Scientist: What surface of the head-tail adaptor protein does this nanobody cover?

Colleague: A patch of strands, plus a neighbouring helical stretch and loops. All structures and binding effects here come from computed predictions, not laboratory tests.

Scientist: Here is the target: MGREADSASRLLAKNGELVTIQFPGSPSYDPVTGAAAAVQAATSVAANGYPAAYTSANIDGTVIRQNDIRLLLELISPRPIRGCLAVVDGVTYQVLDVQAIRKEAADVMFICQIRAS

And the starting binder, numbered sequentially like the target: QVQLVESGGGLVQAGGSLRLSCAASESISSFGWIGWFRQAPGPEREFVATILLSDGKTYYRNSVKGRFTISRDNAKNTVYLQMNNMKPEDTAVYYCAAWRSDNFPPNYQFDYWGQGTQVTVSS

Modelled complex:
């Protein structure tokens, strides 16, 4: 882990809380219909994260909604993606978007847009 | 088989401190995660703190950050929860739990649980 990622992780450990990221499992498909039978989380990864609000200037009611959470998240492996679930303070959210914050071609942390379902 | 035994609970005045111990019947290095949970009357069991034993990194419920510290002593096969500046809302039965994998247990469904130790914080 790079120096900047270590610093971000320490700040999130100090100021954030436990967040878990559930990665989607392999879909199983009905061999007759081709429809997905189930999606199950294959893995669950703990991270320090800080849930923040979006500013009113960012809220447009379609892409970013008022109750969406801007989750600052320390580096984890694998990288979170749209379709993951995030559990914050016992509440499950859908991960809608993930931005990697990078410096000198290395990831430092993630910013996740998450929404309660 | 695997046994986790909590100790250190009791009665403490608000603002006081307690240290809970979780002694494992086998080397704690055989687990990925060990954590503390608590159960007060009424509410569901809630997460308090956890440690990933491979690297010693710690994670906390937001309401206990800065007041509680989880730590380990591999030589004694013991994990601790130091609870400082305690509040009446910390009153609960505290449970130690363990999980074998380095992947975090989904929905906090740890495989092994201790019997619990009562902590009561008087105002």
């Amino acid at each position: 882990m790079g120096r900047e990622a270590d610093s971000a992780s320490r700040l999130l450990a100090k100021n954030g809380e436990l967040v878990t990221i559930q990665f989607p499992g392999s879909p199983s498909y009905d061999p007759v219909t081709g429809a997905a039978a189930a999606v199950q989380a294959a893995t669950s990864v703990a991270a320090n994260g800080y849930p923040a609000a979006y500013t009113s200037a960012n809220i447009d009611g379609t892409v970013i909604r008022q109750n969406d959470i801007r989750l600052l998240l320390e580096l984890i492996s694998p990288r979170p993606i749209r379709g993951c679930l995030a559990v914050v303070d016992g509440v499950t959210y859908q991960v809608l978007d993930v931005q990697a914050i990078r410096k000198e071609a290395a990831d430092v942390m993630f910013i996740c847009q998450i929404r309660a379902s | 088989q695997v046994q986790l035994v909590e100790s250190g609970g009791g009665l403490v005045q608000a603002g006081g401190s307690l240290r809970l111990s979780c002694a494992a019947s086998e080397s704690i290095s055989s687990f990925g995660w060990i954590g503390w949970f608590r159960q007060a009357p009424g509410p569901e069991r809630e997460f308090v703190a956890t440690i990933l034993l491979s690297d010693g990194k710690t994670y906390y419920r937001n309401s206990v950050k800065g007041r509680f510290t989880i730590s380990r002593d591999n030589a004694k096969n013991t994990v601790y929860l130091q609870m400082n500046n305690m509040k009446p809302e910390d009153t609960a039965v505290y449970y130690c739990a363990a999980w074998r994998s380095d992947n975090f247990p989904p929905n906090y469904q740890f495989d092994y649980w201790g019997q619990g130790t009562q902590v009561t914080v008087s105002s």

Rate F104L, in the binder's CDR3, as a change to binding.

Colleague: Very harmful, the prediction says. Binder F104 lies against target T20, S44, V45 and A46, and its backbone hydrogen-bonds to S44. With leucine, the complex cannot be modelled reliably, perhaps because a broad ring covers this strand surface better.

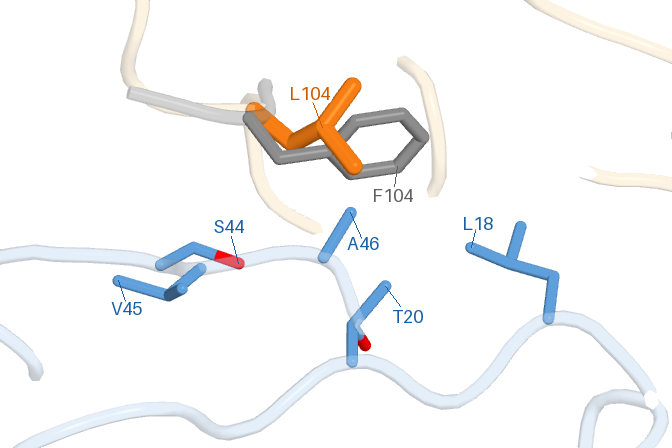
F104L overlaid on the earlier pose near target L18, T20 and S44 to A46, with the old side chain gray, the new orange and the target blue. Only one of the repeated predictions is pictured each time, with dashes for its possible hydrogen bonds; the text goes by what most predictions agree on, which may be fewer bonds.

Scientist: Is K57R, in CDR2, harmful or helpful to the complex?

Colleague: Predicted to be very harmful. Binder K57 hydrogen-bonds to target S9 and forms a salt bridge with E74. Arginine keeps the charge but leaves the placement uncertain, so its bulkier tip may not fit.

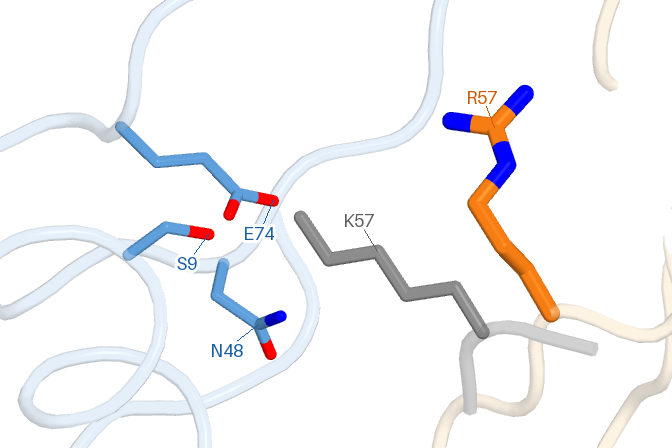
K57R with target S9, N48 and E74.

Scientist: Quick check on Y108K in CDR3: gain, loss, or wash?

Colleague: A large predicted loss. Binder Y108 rests on target L18, and the lysine candidate finds no dependable arrangement. Charge probably suits that greasy neighbour poorly.

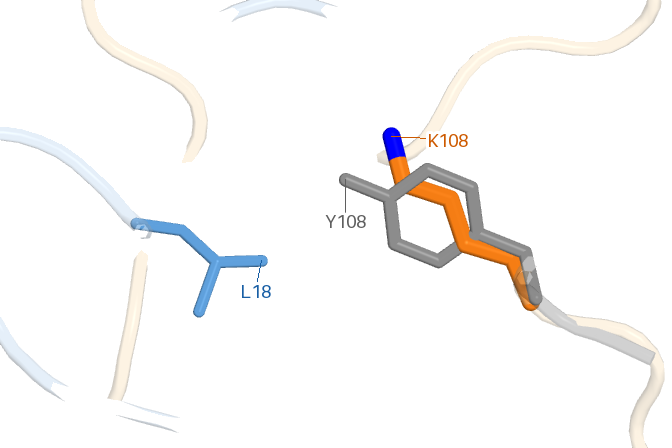
Y108K beside target L18.

Scientist: How would you rate N103Y, also in CDR3?

Colleague: Neutral, most likely, by the prediction. The binder's asparagine contacts target T43, and tyrosine reaches V45 as well, to no evident benefit. The starting design remains the running best.

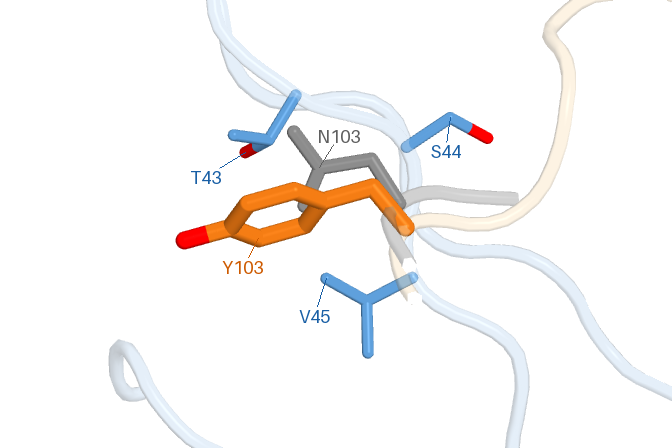
N103Y with target T43, S44 and V45.

Scientist: Does L53I in CDR2 help or harm?

Colleague: Neither; it is predicted to be roughly neutral. Neither isomer holds a lasting contact with the target. Elsewhere, binder K65 settles against target K14, but the mutation is not kept.

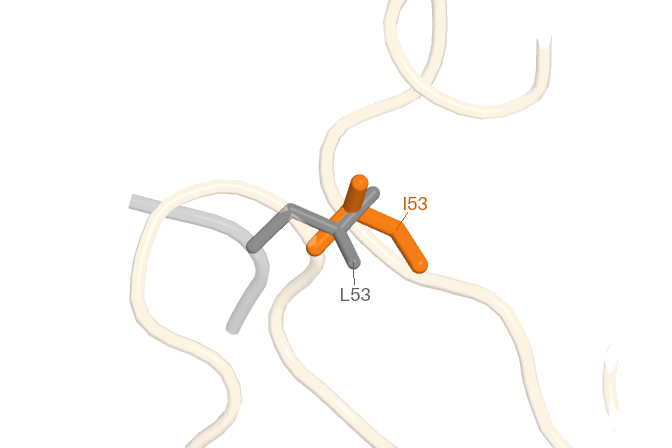
L53I, with no target residue near enough to draw.

Scientist: And L52K next door: gain, loss, or wash?

Colleague: A predicted gain, and it becomes the running best. Neither leucine nor lysine consistently touches the target. Binder K65 again leans on target K14, but that also happens with the neutral L53I, so the contacts don't explain the improvement.

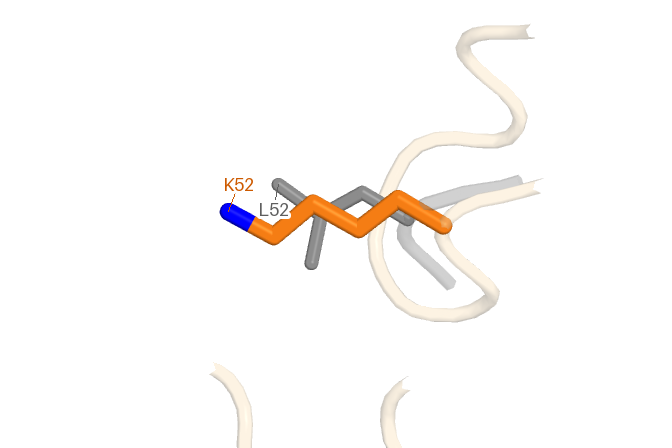
L52K, with no target residue near enough to draw.

Scientist: With L52K carried forward, rate N103T.

Colleague: Neutral in the prediction, so it is left out. Binder N103 now only grazes target T43 and S44, and threonine grazes just S44. This position appears to contribute little.

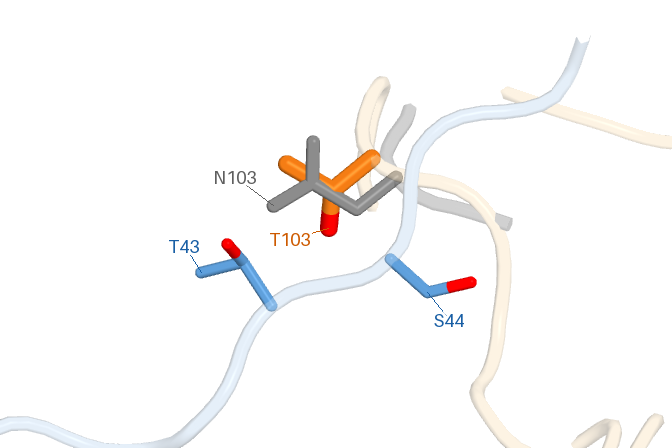
N103T with target T43 and S44.

Scientist: Is F104H harmful or helpful?

Colleague: Severely harmful, as modelled. In the running best, F104 covers target T20 and A46 and pairs backbones with S44. Histidine yields no trustworthy complex. It is aromatic too, but probably too small and polar here.

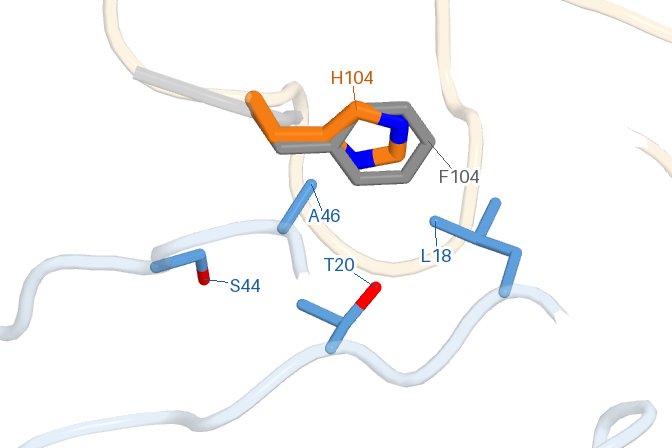
F104H with target L18, T20, S44 and A46.

Scientist: Quick check on Y59D in CDR2: gain, loss, or wash?

Colleague: A heavy predicted loss. Binder Y59 spans target L18, A46, A47 and N48. With aspartate the docking becomes uncertain, plausibly because a short, charged group cannot replace a ring on this largely nonpolar patch.

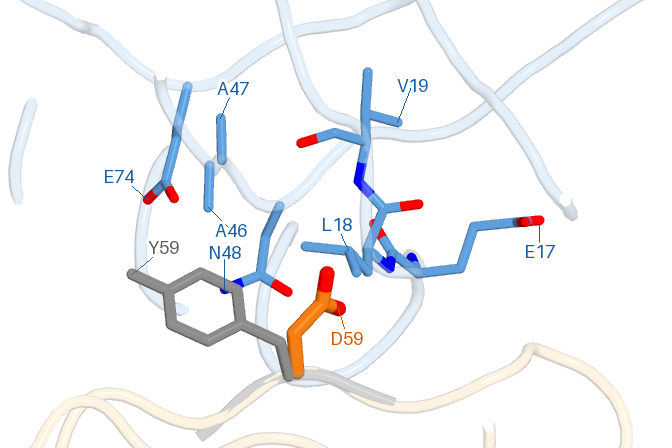
Y59D overlaid on the earlier pose near target L18, A46 to N48 and E74.

Scientist: Then rate Y59V.

Colleague: Also very harmful in the prediction. Valine is nonpolar, yet the tyrosine's contacts again give way to an unresolved placement. Together, these candidates suggest that the position needs the ring's reach and breadth.

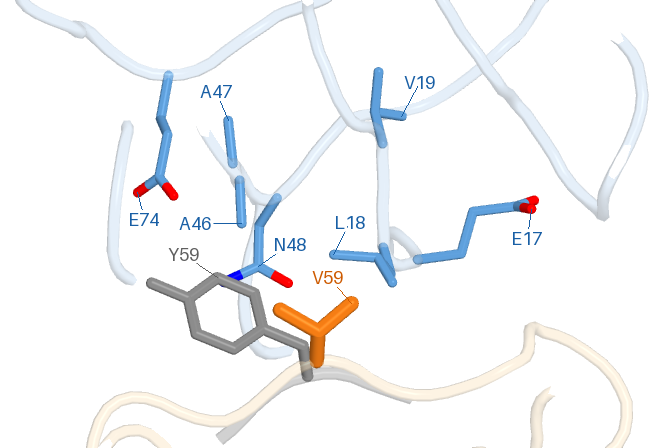
Y59V overlaid on the earlier pose near target L18 and A46 to N48.

Scientist: Does N107E in CDR3 harm or help the complex?

Colleague: It is predicted to harm it badly. Binder N107 hydrogen-bonds to target Q22, and with glutamate no convincing complex emerges. Glutamate is longer, charged and unable to donate a side-chain hydrogen bond, any of which might spoil the pairing.

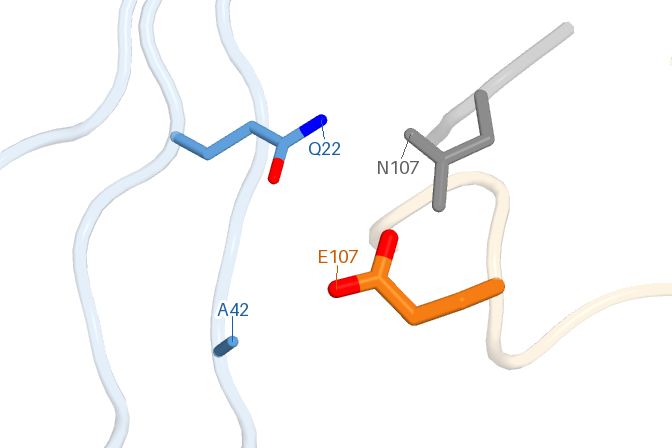
N107E overlaid on the earlier pose near target Q22 and A42.

Scientist: Y108R: gain, loss, or wash?

Colleague: A predicted loss. The binder gives up tyrosine's contact with target L18, and arginine merely brushes G90. As with lysine, a positive charge seems a poor match.

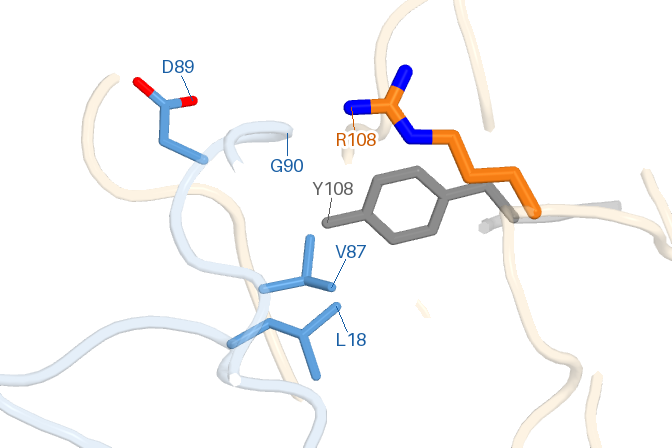
Y108R with target L18, V87, D89 and G90.

Scientist: How do you rate Y108L?

Colleague: Beneficial, by the prediction, so it joins L52K in the running best. Leucine touches target L18 more lightly than tyrosine does, so added contact isn't the reason. A smaller nonpolar side chain may let CDR3 settle better.

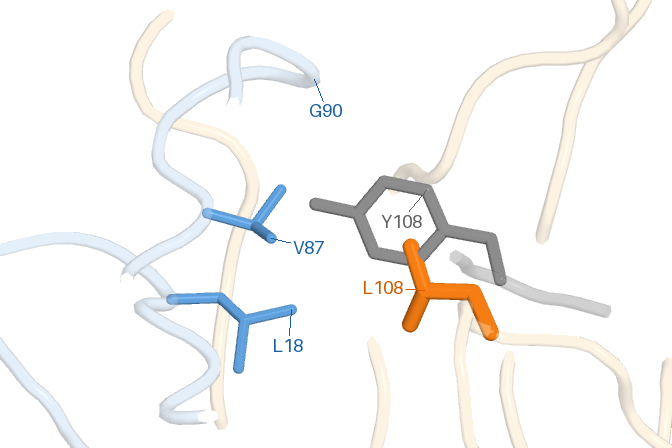
Y108L with target L18, V87 and G90.

Scientist: With both mutations in place, is F104L harmful or helpful?

Colleague: Harmful in the prediction, though less so than in the starting design. Binder F104 now lies across target L18, T20, V45 and A46, whereas leucine only skims T20, S44 and A46. That again points to the ring's breadth.

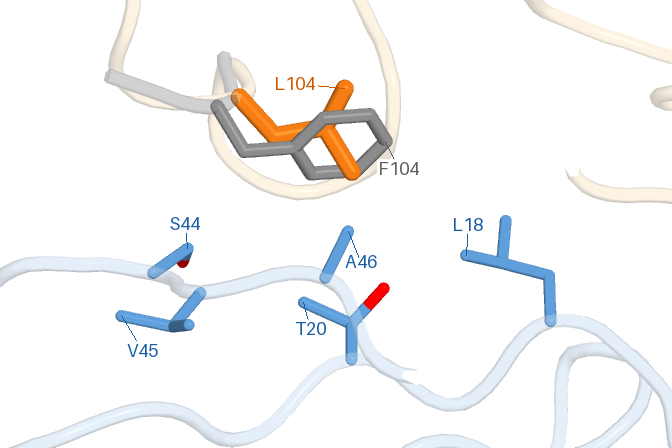
F104L with target L18, T20 and S44 to A46.

Scientist: Quick check on W33M in CDR1: gain, loss, or wash?

Colleague: A large predicted loss. Binder W33 presses against target A46, and the methionine candidate cannot be placed with confidence. A flexible chain may be a poor substitute for a rigid ring over so small a residue.

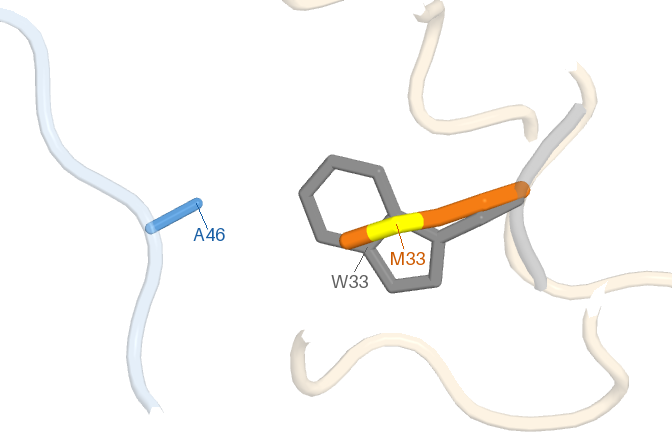
W33M overlaid on the earlier pose beside target A46.

Scientist: Rate L108V.

Colleague: Very harmful, according to the prediction. The binder trades leucine's light touch on target L18 for a faint one on T20. Valine is shorter and branches beside the backbone, which might disturb the loop.

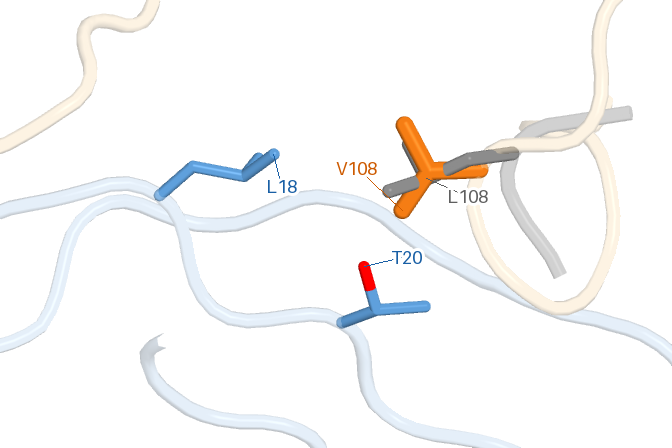
L108V with target L18 and T20.

Scientist: Is L108G harmful or helpful?

Colleague: Predicted to be harmful, though milder than valine. Glycine loses the touch on target L18 and keeps no regular contact. Since it still fares better than valine, shape probably matters here as well as size.

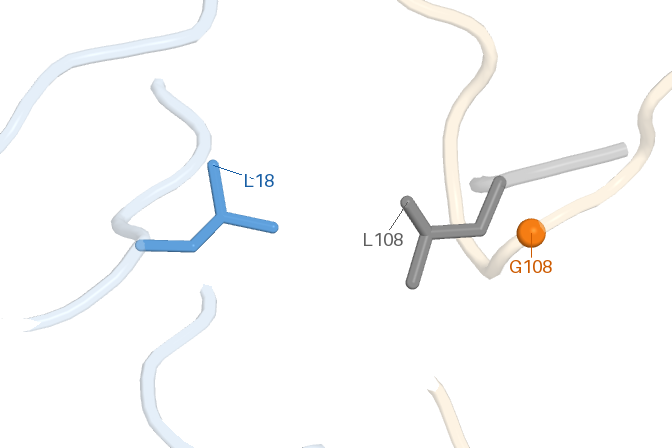
L108G beside target L18.

Scientist: Which design comes out best overall?

Colleague: The one carrying L52K and Y108L. It is predicted to bind far better than the start, with a confidently modelled interface.

Its sequence is: QVQLVESGGGLVQAGGSLRLSCAASESISSFGWIGWFRQAPGPEREFVATIKLSDGKTYYRNSVKGRFTISRDNAKNTVYLQMNNMKPEDTAVYYCAAWRSDNFPPNLQFDYWGQGTQVTVSS

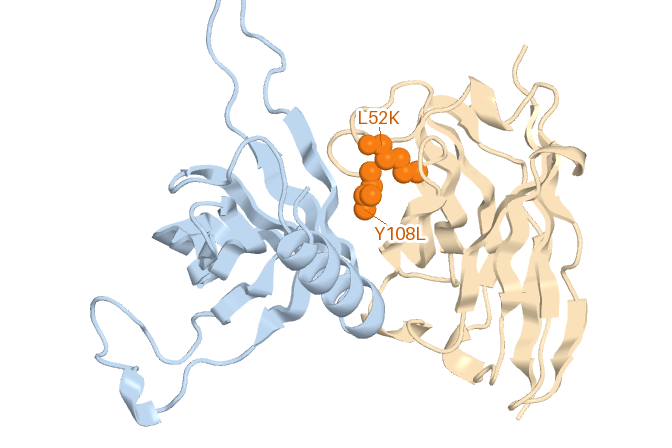
The whole final complex, target pale blue and binder pale orange, with L52K and Y108L as orange spheres.

Scientist: So what does this target want from a binder?

Colleague: The predictions favor large aromatic rings over the strands around target L18 and A46: binder W33, Y59 and F104. Around them, they favor binder K57 for target S9 and E74, and the neutral amide of N107 for Q22.

The framework also takes part, though no candidate tests it. Binder F47 rests on target L18, Y60 pairs backbones with that same residue, R61 forms a salt bridge with D89, N62 meets E17, and K65 hydrogen-bonds to the backbone of A13 and G16.

On the binder, the predictions prefer lysine at 52 and leucine at 108, for reasons the contacts leave open, and tolerate the changes tried at 53 and 103. They argue against shrinking those three rings, arginine at 57, glutamate at 107, and a positive charge, valine or glycine at 108.